# Nanobody variants against B5T-overexpressed gene protein

The target is B5T-overexpressed gene protein, from Bilateria.

Target sequence: MAAPCKAVIVPGNGGEDMATHGWYSWVKRKLEQIPGFQCLAKNMPDPITARESIWLPFMETELHCDEETIIIGHSSGAIAAMRYAETHRVCAIVLVSAYTSDLGDDNERASGYFSRPWQWEKIKANCPHIVQFGSTDDPFLPWKEQQEVANRLEAKLYRFTDRGHFQNTEFHELVSVVKSMLEVPG

Starting nanobody sequence: DVQLVESGGGLVQAGGSLRLSCAASGFTISDASLYWGRQAPGKGREWVSGIDKDDTFIYYADSVKGRFTISRDNAKNTLYLQMNNLKPEDTALYYCARVEPPLQPKIYWGQGTQVTVSS

A model of the two together, with the target as the first chain:
């Protein structure tokens, strides 16, 4: 009998309802079929700017991210996952649509995530499993930045050419990766 | 094109109420996600409340829950913020914004309306 692991889904910014937008609820349902495994997905506070000073404490206190947690982060949520792992041990991070800069955007700059260098080695030291999903046709995120994340974190990168910003409603590859981390067949 | 014009600010005593309006032009508010933000003097900007295009997601910051109510009137193409039990800490420039989800949100701002709450 293995100790249960859990997952937390941290969404992109923009104020979309996690219950109906994209793949979040679909992935949650699939992962909850795994015996003893829990998956938490809550609509975030400060949903437009996703300020680090609000999201990281929320991830710790309300999403209960800890050493047994797989953090699945999408876009701004991937950025939050990376910053969280700089200072907290977690089981894994699964990054979807990750990037490294404020993209020259005032709202991204105001979030606080990009005001200092990335602590790549601290992330790797705190997080033994790093997986990344990226798509070269993402209309918002330059591939150069997605590749930079993969290179600096030594992430297992799943590279796509046709998934855009990962707004799909089903995400089989993500579920498969999480199952493989738990050594669950299929 | 897209224009947002806030009104209804002013000076009010603590415990009082104000109703802010945001008149929209260049788009139909029922097709958009709309937010109220504020910036107090010497402070960073804060998102106060928001409502998505189908009214299925309504956001309130913890500091205003139970006191503020967001609504919209599609016939008048106008967003409202009813602010009750106002506190000196609510003193700020209030602005409305249209946010184009789902990604790097394109944010269209109004010019803001000043709310000052005296103790």
């Amino acid at each position: 009998m293995a100790a249960p692991c859990k997952a937390v889904i941290v969404p992109g910014n923009g104020g979309e309802d996690m219950a109906t937008h994209g793949w979040y609820s679909w992935v949650k349902r699939k992962l909850e079929q795994i015996p003893g495994f829990q998956c938490l997905a809550k609509n975030m506070p400060d949903p437009i700017t996703a300020r680090e000073s609000i999201w990281l404490p929320f991830m710790e206190t309300e999403l209960h991210c800890d050493e047994e947690t797989i953090i699945i982060g999408h876009s701004s949520g991937a950025i939050a996952a990376m910053r969280y792992a700089e200072t907290h041990r977690v089981c894994a991070i699964v990054l979807v649509s990750a990037y490294t800069s404020d993209l020259g955007d005032d709202n991204e700059r105001a979030s606080g995530y990009f005001s200092r260098p990335w602590q790549w080695e601290k992330i790797k030291a705190n997080c033994p499993h790093i997986v990344q999903f990226g798509s070269t046709d993402d209309p918002f995120l330059p591939w150069k930045e997605q590749q930079e994340v993969a290179n600096r974190l030594e992430a297992k990168l799943y590279r796509f050419t046709d998934r855009g910003h990962f707004q799909n409603t089903e995400f089989h590859e993500l579920v498969s990766v999480v199952k493989s981390m738990l050594e669950v067949p299929g | 094109d897209v224009q947002l014009v806030e009104s209804g600010g002013g000076l009010v005593q603590a415990g009082g109420s104000l109703r802010l309006s945001c008149a929209a032009s260049g788009f139909t508010i029922s097709d958009a996600s709309l937010y109220w933000g504020r910036q107090a003097p010497g402070k960073g900007r804060e998102w106060v409340s928001g409502i998505d295009k189908d009214d299925t997601f309504i956001y309130y910051a913890d500091s205003v829950k139970g006191r503020f109510t967001i609504s919209r009137d599609n016939a008048k193409n106008t967003l409202y913020l009813q602010m009750n039990n106002l506190k000196p800490e609510d003193t700020a420039l209030y602005y409305c914004a249209r946010v184009e989800p789902p990604l790097q949100p394109k944010i269209y701002w109004g010019q803001g309306t000043q709310v000052t709450v005296s103790s």

The structures and the effect of every sequence change are computed predictions, not measurements.

## CDR2 and the neighbouring loops

When Tyr59→Ile (sequential numbering) is introduced into the starting nanobody, predicted binding is weakened. The swap replaces an aromatic ring in CDR2 with a smaller, branched side chain, but neither version docks reliably, so contacts cannot explain the loss. The start remains the template, the leading design on which each trial is built.

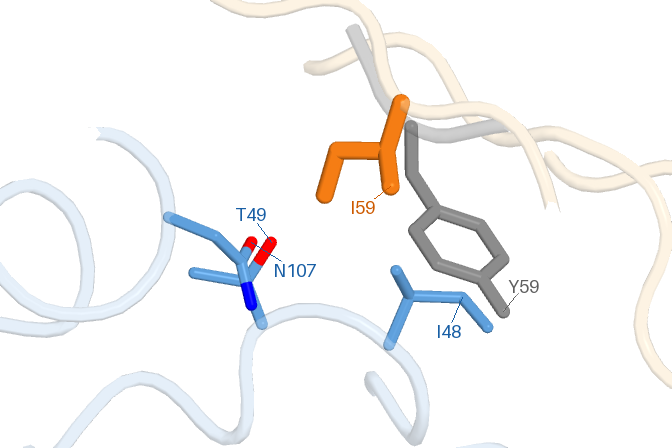
Tyr59→Ile, with the old binder laid onto the new pose, shows the old side chain in gray, the new in orange and target Ile48, Thr49 and Asn107 in blue. In every panel, a dashed line is a polar contact in that particular model; only those that persist from model to model count as bonds in the text.

Relative to the template, Phe57→Asn is predicted to bind worse. A small polar amide takes the place of a hydrophobic CDR2 ring, and the binder's placement stays uncertain. Phe57 is retained.

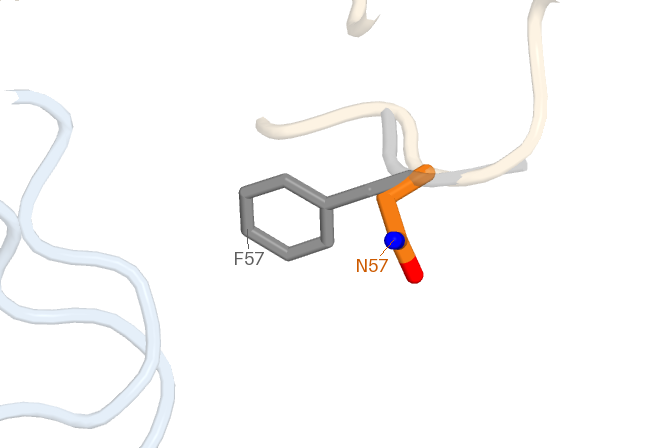
Phe57→Asn is shown with the old binder laid onto the new pose and no target residue close enough to draw.

Modelled binding after Phe57→Gly moves downward, and the swap is dropped. Glycine removes the side chain and loosens the backbone. Both replacements hint that the ring is useful, although no dependable pose shows why.

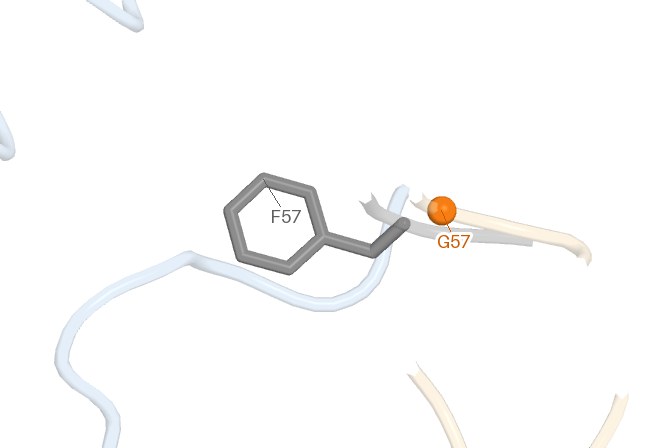
Phe57→Gly is shown with the old binder overlaid on the new pose, without any target residue in drawing range.

For predicted binding, Gln104→Tyr is detrimental. Exchanging a flexible amide for a bulky ring in CDR3 leaves the docking unresolved and the cause unclear. The template is unchanged.

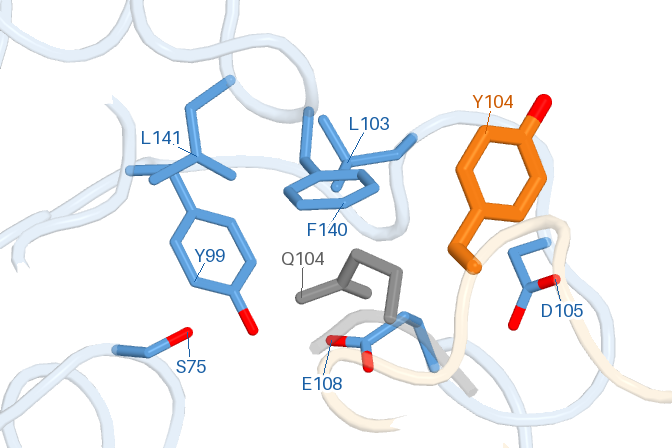
Gln104→Tyr is shown with target residues including Tyr99, Leu103, Asp105, Glu108 and Phe140.

Incorporating Thr56→Val and Tyr59→Met is expected to reduce affinity. Each swap removes a hydroxyl from CDR2, and the second also removes a ring. No trustworthy contacts are available before or after, and neither swap is kept.

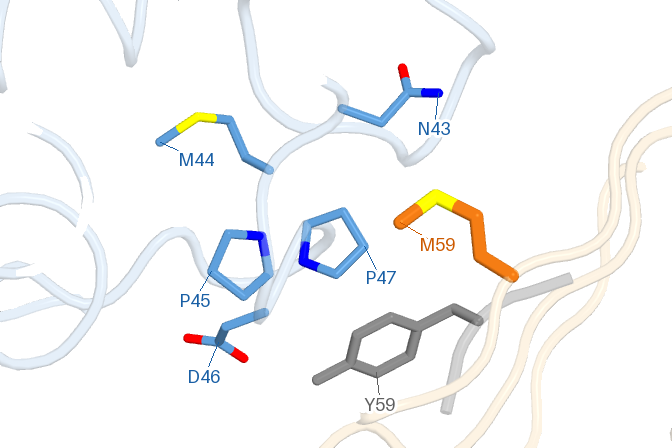
Tyr59→Met is shown beside the target stretch from Asn43 to Pro47.

The prediction for Ile107→His is a loss in affinity. This CDR3 position trades an aliphatic side chain for a more polar ring, with no settled pose to interpret in either case. Ile107 stays.

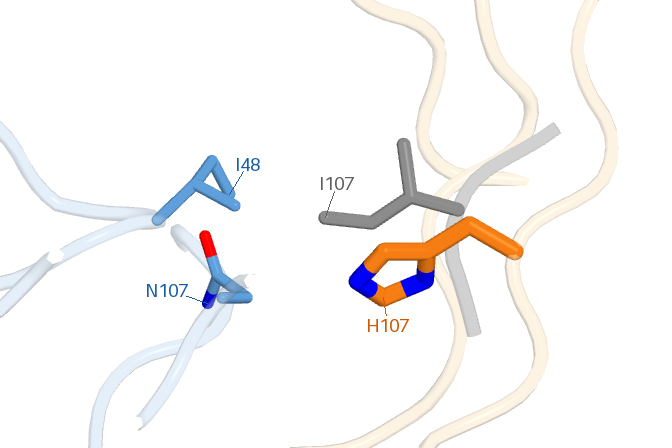
Ile107→His is shown with target Ile48 and Asn107.

When Tyr35→Gln and Tyr59→Lys are introduced together, computed binding is weakened. CDR1 and CDR2 each give up a ring for a flexible polar side chain. The orientation remains uncertain, the two effects cannot be separated, and both tyrosines are retained.

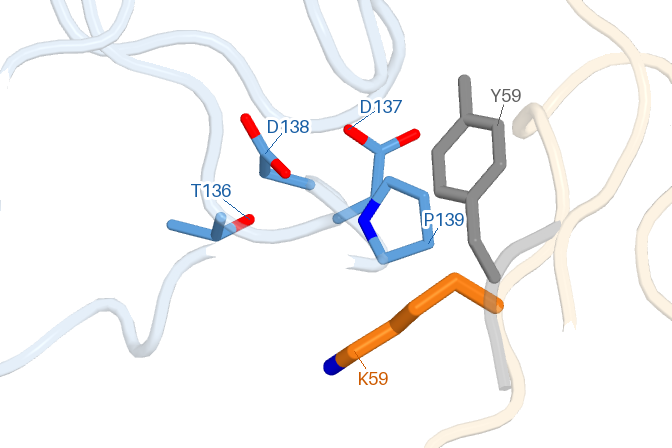
Tyr59→Lys is shown with target Thr136 to Pro139, the old binder laid onto the new pose.

## The CDR3 loop

Relative to the template, the variant with Pro101→Phe and Ile107→Thr is predicted to bind worse. One swap frees a constrained backbone while adding bulk, and the other reduces hydrophobic surface. Neither complex is defined well enough to suggest a cause, and the pair is set aside.

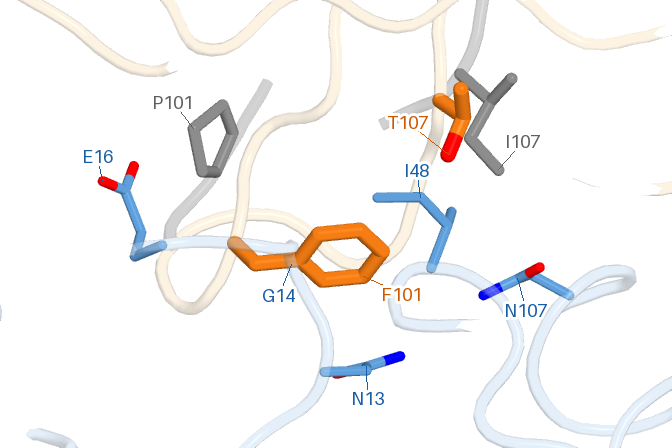
Pro101→Phe and Ile107→Thr are shown with target Asn13, Gly14, Glu16, Ile48 and Asn107.

After Leu103→Tyr and Gln104→Pro, modelled binding moves upward. A well-defined pose emerges, in which binder Tyr103 rests against target Asn13, Phe140 and His165, while binder Pro104 also meets Phe140. The tyrosine plausibly suits these ring-bearing residues, and proline may steady the loop, but the trial isolates neither. Both swaps enter the template.

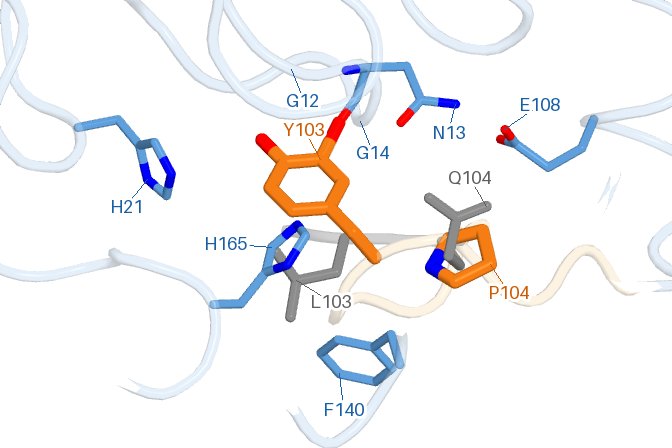
Leu103→Tyr and Gln104→Pro are shown with target residues including Asn13, Phe140 and His165.

For predicted binding, Tyr103→Val with Ile107→Ser is strongly detrimental. In the template, Tyr103 engages target Asn13, Phe140 and His165, and Ile107 lies against target Ile48 and Asn107. With both side chains shortened, the binder no longer docks reliably, perhaps because two separate patches lose packing at once. Neither swap is kept.

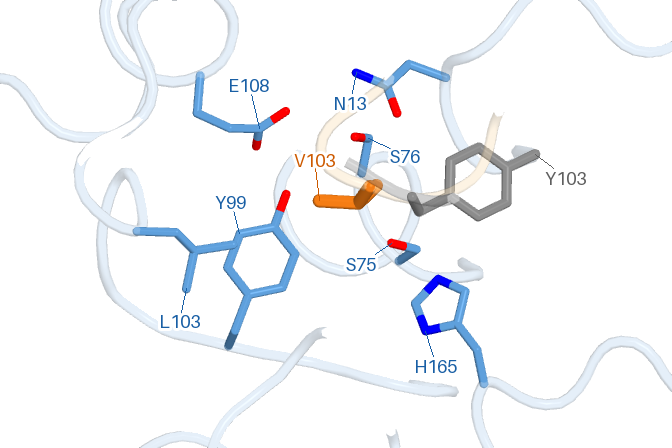
Tyr103→Val is shown with target residues including Asn13, Ser75, Tyr99 and His165.

Incorporating Pro102→Thr and Tyr103→Met is expected to boost affinity greatly. Binder Met103 keeps target Phe140 and His165, gives up Asn13, and reaches Tyr99 and Leu141. Binder Thr102 only grazes Phe140, against which the proline packs in the template, and binder Pro104 shifts from Phe140 to target Asp105. Flexible methionine may fit this largely hydrophobic pocket better than a rigid ring, although releasing the backbone at position 102 could also contribute. Both swaps are carried forward.

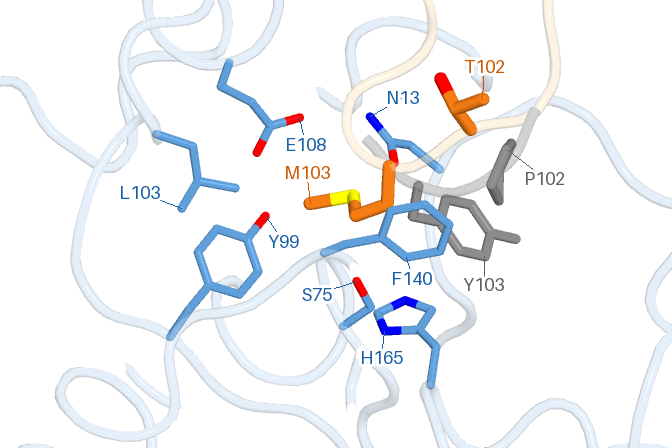
Tyr103→Met and Pro102→Thr are shown with target residues including Tyr99, Phe140 and His165.

## CDR2 and CDR3 along the target loops

The prediction for Asp52→Asn is a gain in affinity. In CDR2, the aspartate has no consistent target partner, whereas asparagine lightly brushes target Gly15 and Asp17. With so little new contact, the likelier benefit is removal of a negative charge near the acidic target residues Glu16 and Asp17, at almost no change in size. Asn52 joins the template.

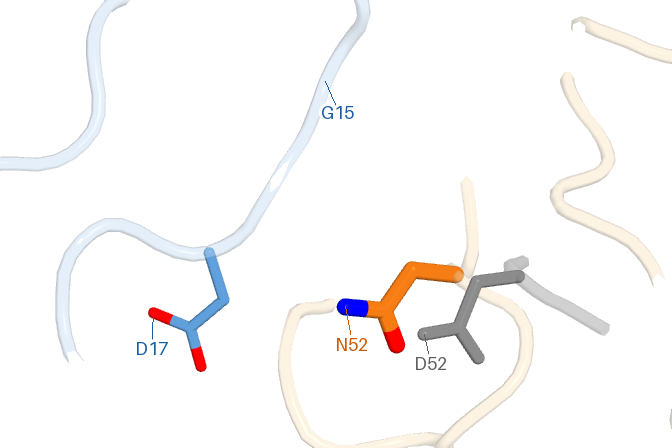
Asp52→Asn is shown with target Gly15 and Asp17.

When Met103→Ile and Pro104→Tyr are introduced, predicted binding is sharply weakened. The template's Met103 contacts target Tyr99, Phe140 and His165, while its Pro104 sits against target Leu103, Asp105 and Glu108. Afterwards, isoleucine scarcely reaches Phe140, and the new tyrosine leans on that same residue alone. A shorter, branched side chain may fill the pocket poorly, and losing proline may reshape the loop. Both swaps are discarded.

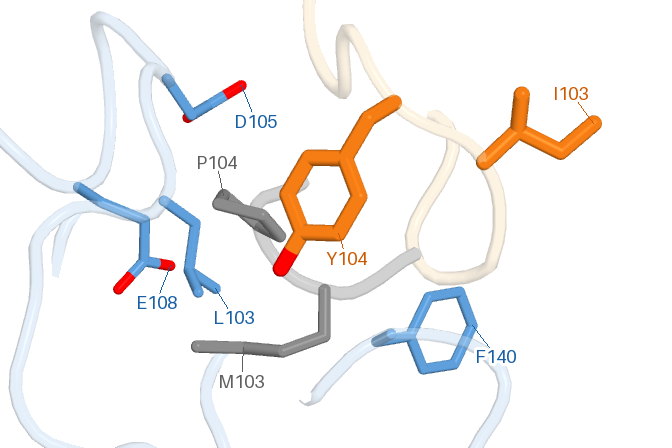
Met103→Ile and Pro104→Tyr are shown with target Leu103, Asp105, Glu108 and Phe140, the old binder laid onto the new pose.

Relative to the template, Asn52→Glu is predicted to bind worse. Glutamate makes fuller contact with target Gly15 but no longer brushes Asp17. Elsewhere, binder Tyr35, Pro101 and Ile107 lose their contacts with target Pro47, Glu16 and Ile48, respectively. Both acidic residues tried at position 52 trail the neutral amide, consistent with repulsion from the acidic target loop. Asn52 stays.

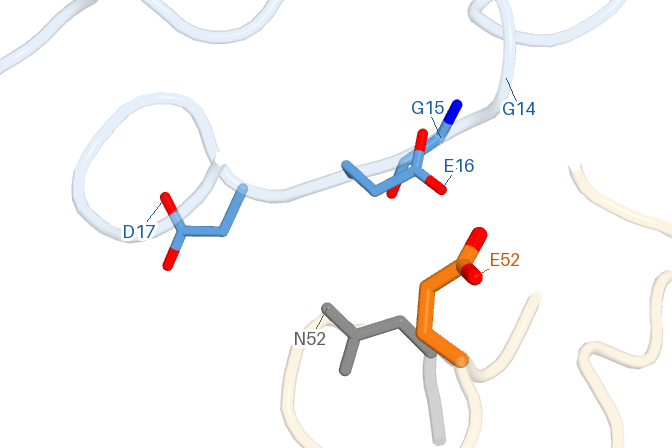
Asn52→Glu is shown with target Gly14, Gly15, Glu16 and Asp17.

After Tyr59→Trp and Met103→Tyr, modelled binding moves downward. Tryptophan covers target Pro45, Asp46 and Pro47, but lacks the hydrogen bond that binder Tyr59 makes to the Asp46 backbone. Binder Tyr103 keeps methionine's partners, adds target Ser75 and Leu141, and forms hydrogen bonds with target Ser76, Tyr99 and Glu108. However, binder Tyr35, Pro101 and Ile107 lose the same contacts as in the preceding trial. The larger rings may gain local contact at the expense of the overall fit, and neither is adopted.

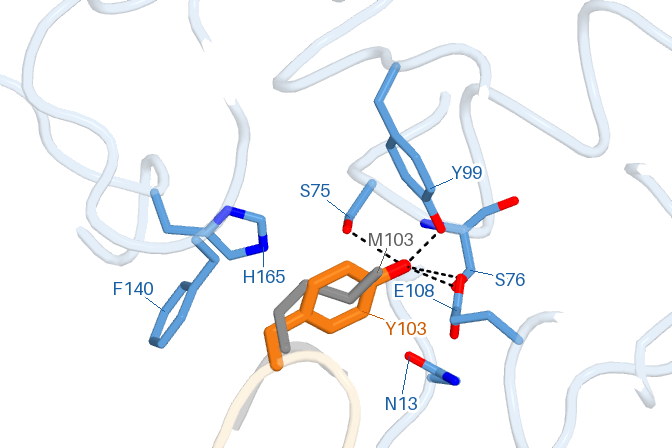
Met103→Tyr is shown with target residues including Ser76, Tyr99, Glu108, Phe140 and His165.

For predicted binding, Pro101→Gly with Pro105→Glu is strongly detrimental. In the template, Pro101 rests on target Glu16, and Pro105 on target Asn13 and Gly14. The variant docks differently, with the Gly101 backbone hydrogen-bonded to target Asp105 and binder Glu105 pressed against the like-charged target Glu16. Repulsion and a more flexible CDR3 could both contribute, and the prolines are retained.

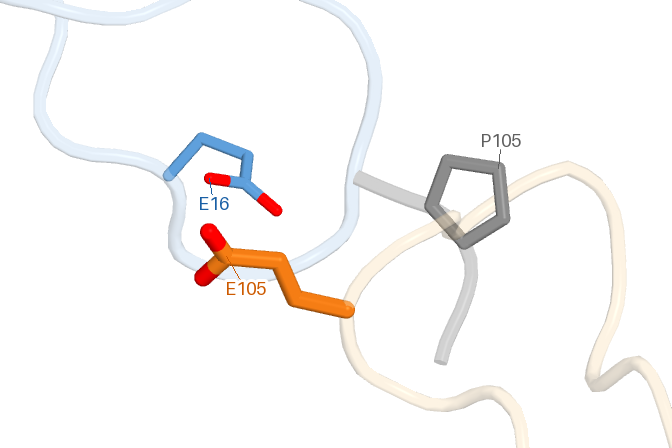
Pro105→Glu is shown with target Glu16, the old binder laid onto the new pose.

Incorporating Thr56→Arg and Pro105→Met is expected to reduce affinity. Binder Thr56 hydrogen-bonds to target Asp17, whereas arginine, despite its complementary charge, only skims Asp17 and Thr20. Binder Met105 keeps target Asn13 and Gly14 and adds Ile48, but binder Ile107 loses Ile48 and binder Pro101 loses target Glu16. The missing hydrogen bond or crowding by methionine could be responsible. Neither swap is kept.

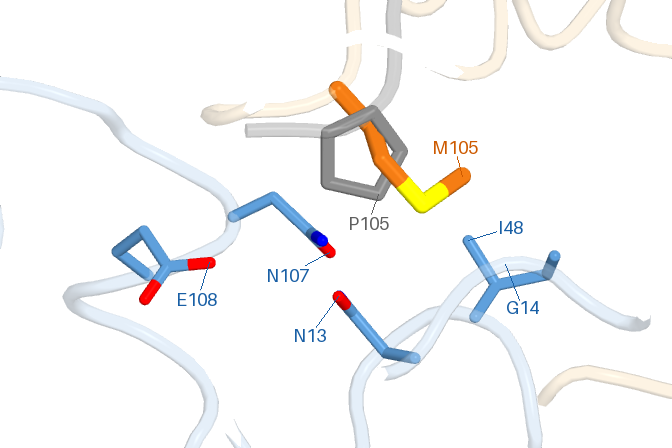
Pro105→Met is shown with target Asn13, Gly14, Ile48, Asn107 and Glu108.

## The complete interface

The best design overall carries Asp52→Asn, Pro102→Thr, Leu103→Met and Gln104→Pro. Its interface is modelled with confidence, and it is predicted to bind far better than the start.

Final nanobody sequence: DVQLVESGGGLVQAGGSLRLSCAASGFTISDASLYWGRQAPGKGREWVSGINKDDTFIYYADSVKGRFTISRDNAKNTLYLQMNNLKPEDTALYYCARVEPTMPPKIYWGQGTQVTVSS

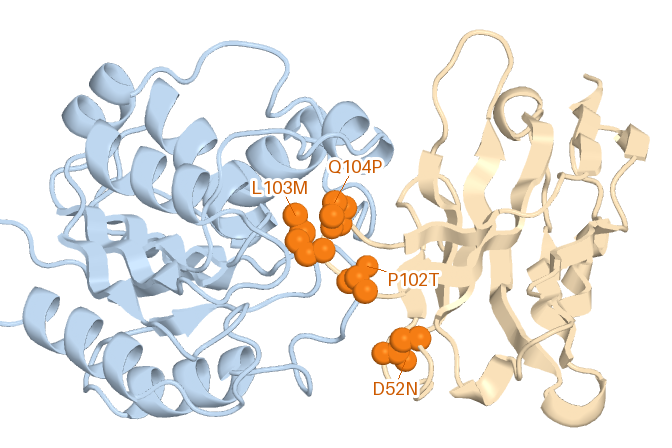
The final complex shows the target in pale blue and the binder in pale orange, with side chains that differ from the start as orange spheres.

In CDR3, the predictions favor a flexible hydrophobic methionine at binder position 103, facing target Tyr99, Phe140 and His165, with Thr102 alongside on Phe140. They also favor prolines around it: Pro101 on target Glu16, Pro104 on target Leu103, Asp105 and Glu108, and Pro105 on target Asn13 and Gly14. These preferences come mostly from paired swaps, so individual contributions remain uncertain. An aliphatic Ile107 helps enclose target Ile48, together with binder Tyr35, Trp47 and Val99. Framework residues Arg45 and Trp47, which no trial varies, add hydrogen bonds to target Arg51 and Thr49, respectively.

In CDR2, the predictions favor a neutral amide at position 52, a short hydrogen-bonding threonine at 56 for target Asp17, and an aromatic ring at 57 against target Gly15, Asp17 and Asn43. Tyrosine suits position 59, where it both covers target Pro45 and Pro47 and bonds to the Asp46 backbone.

The predictions argue against acidic side chains near target Glu16 and Asp17, short branched residues at binder position 103, polar replacements for Ile107, and larger side chains that add contacts locally while others are lost across the interface.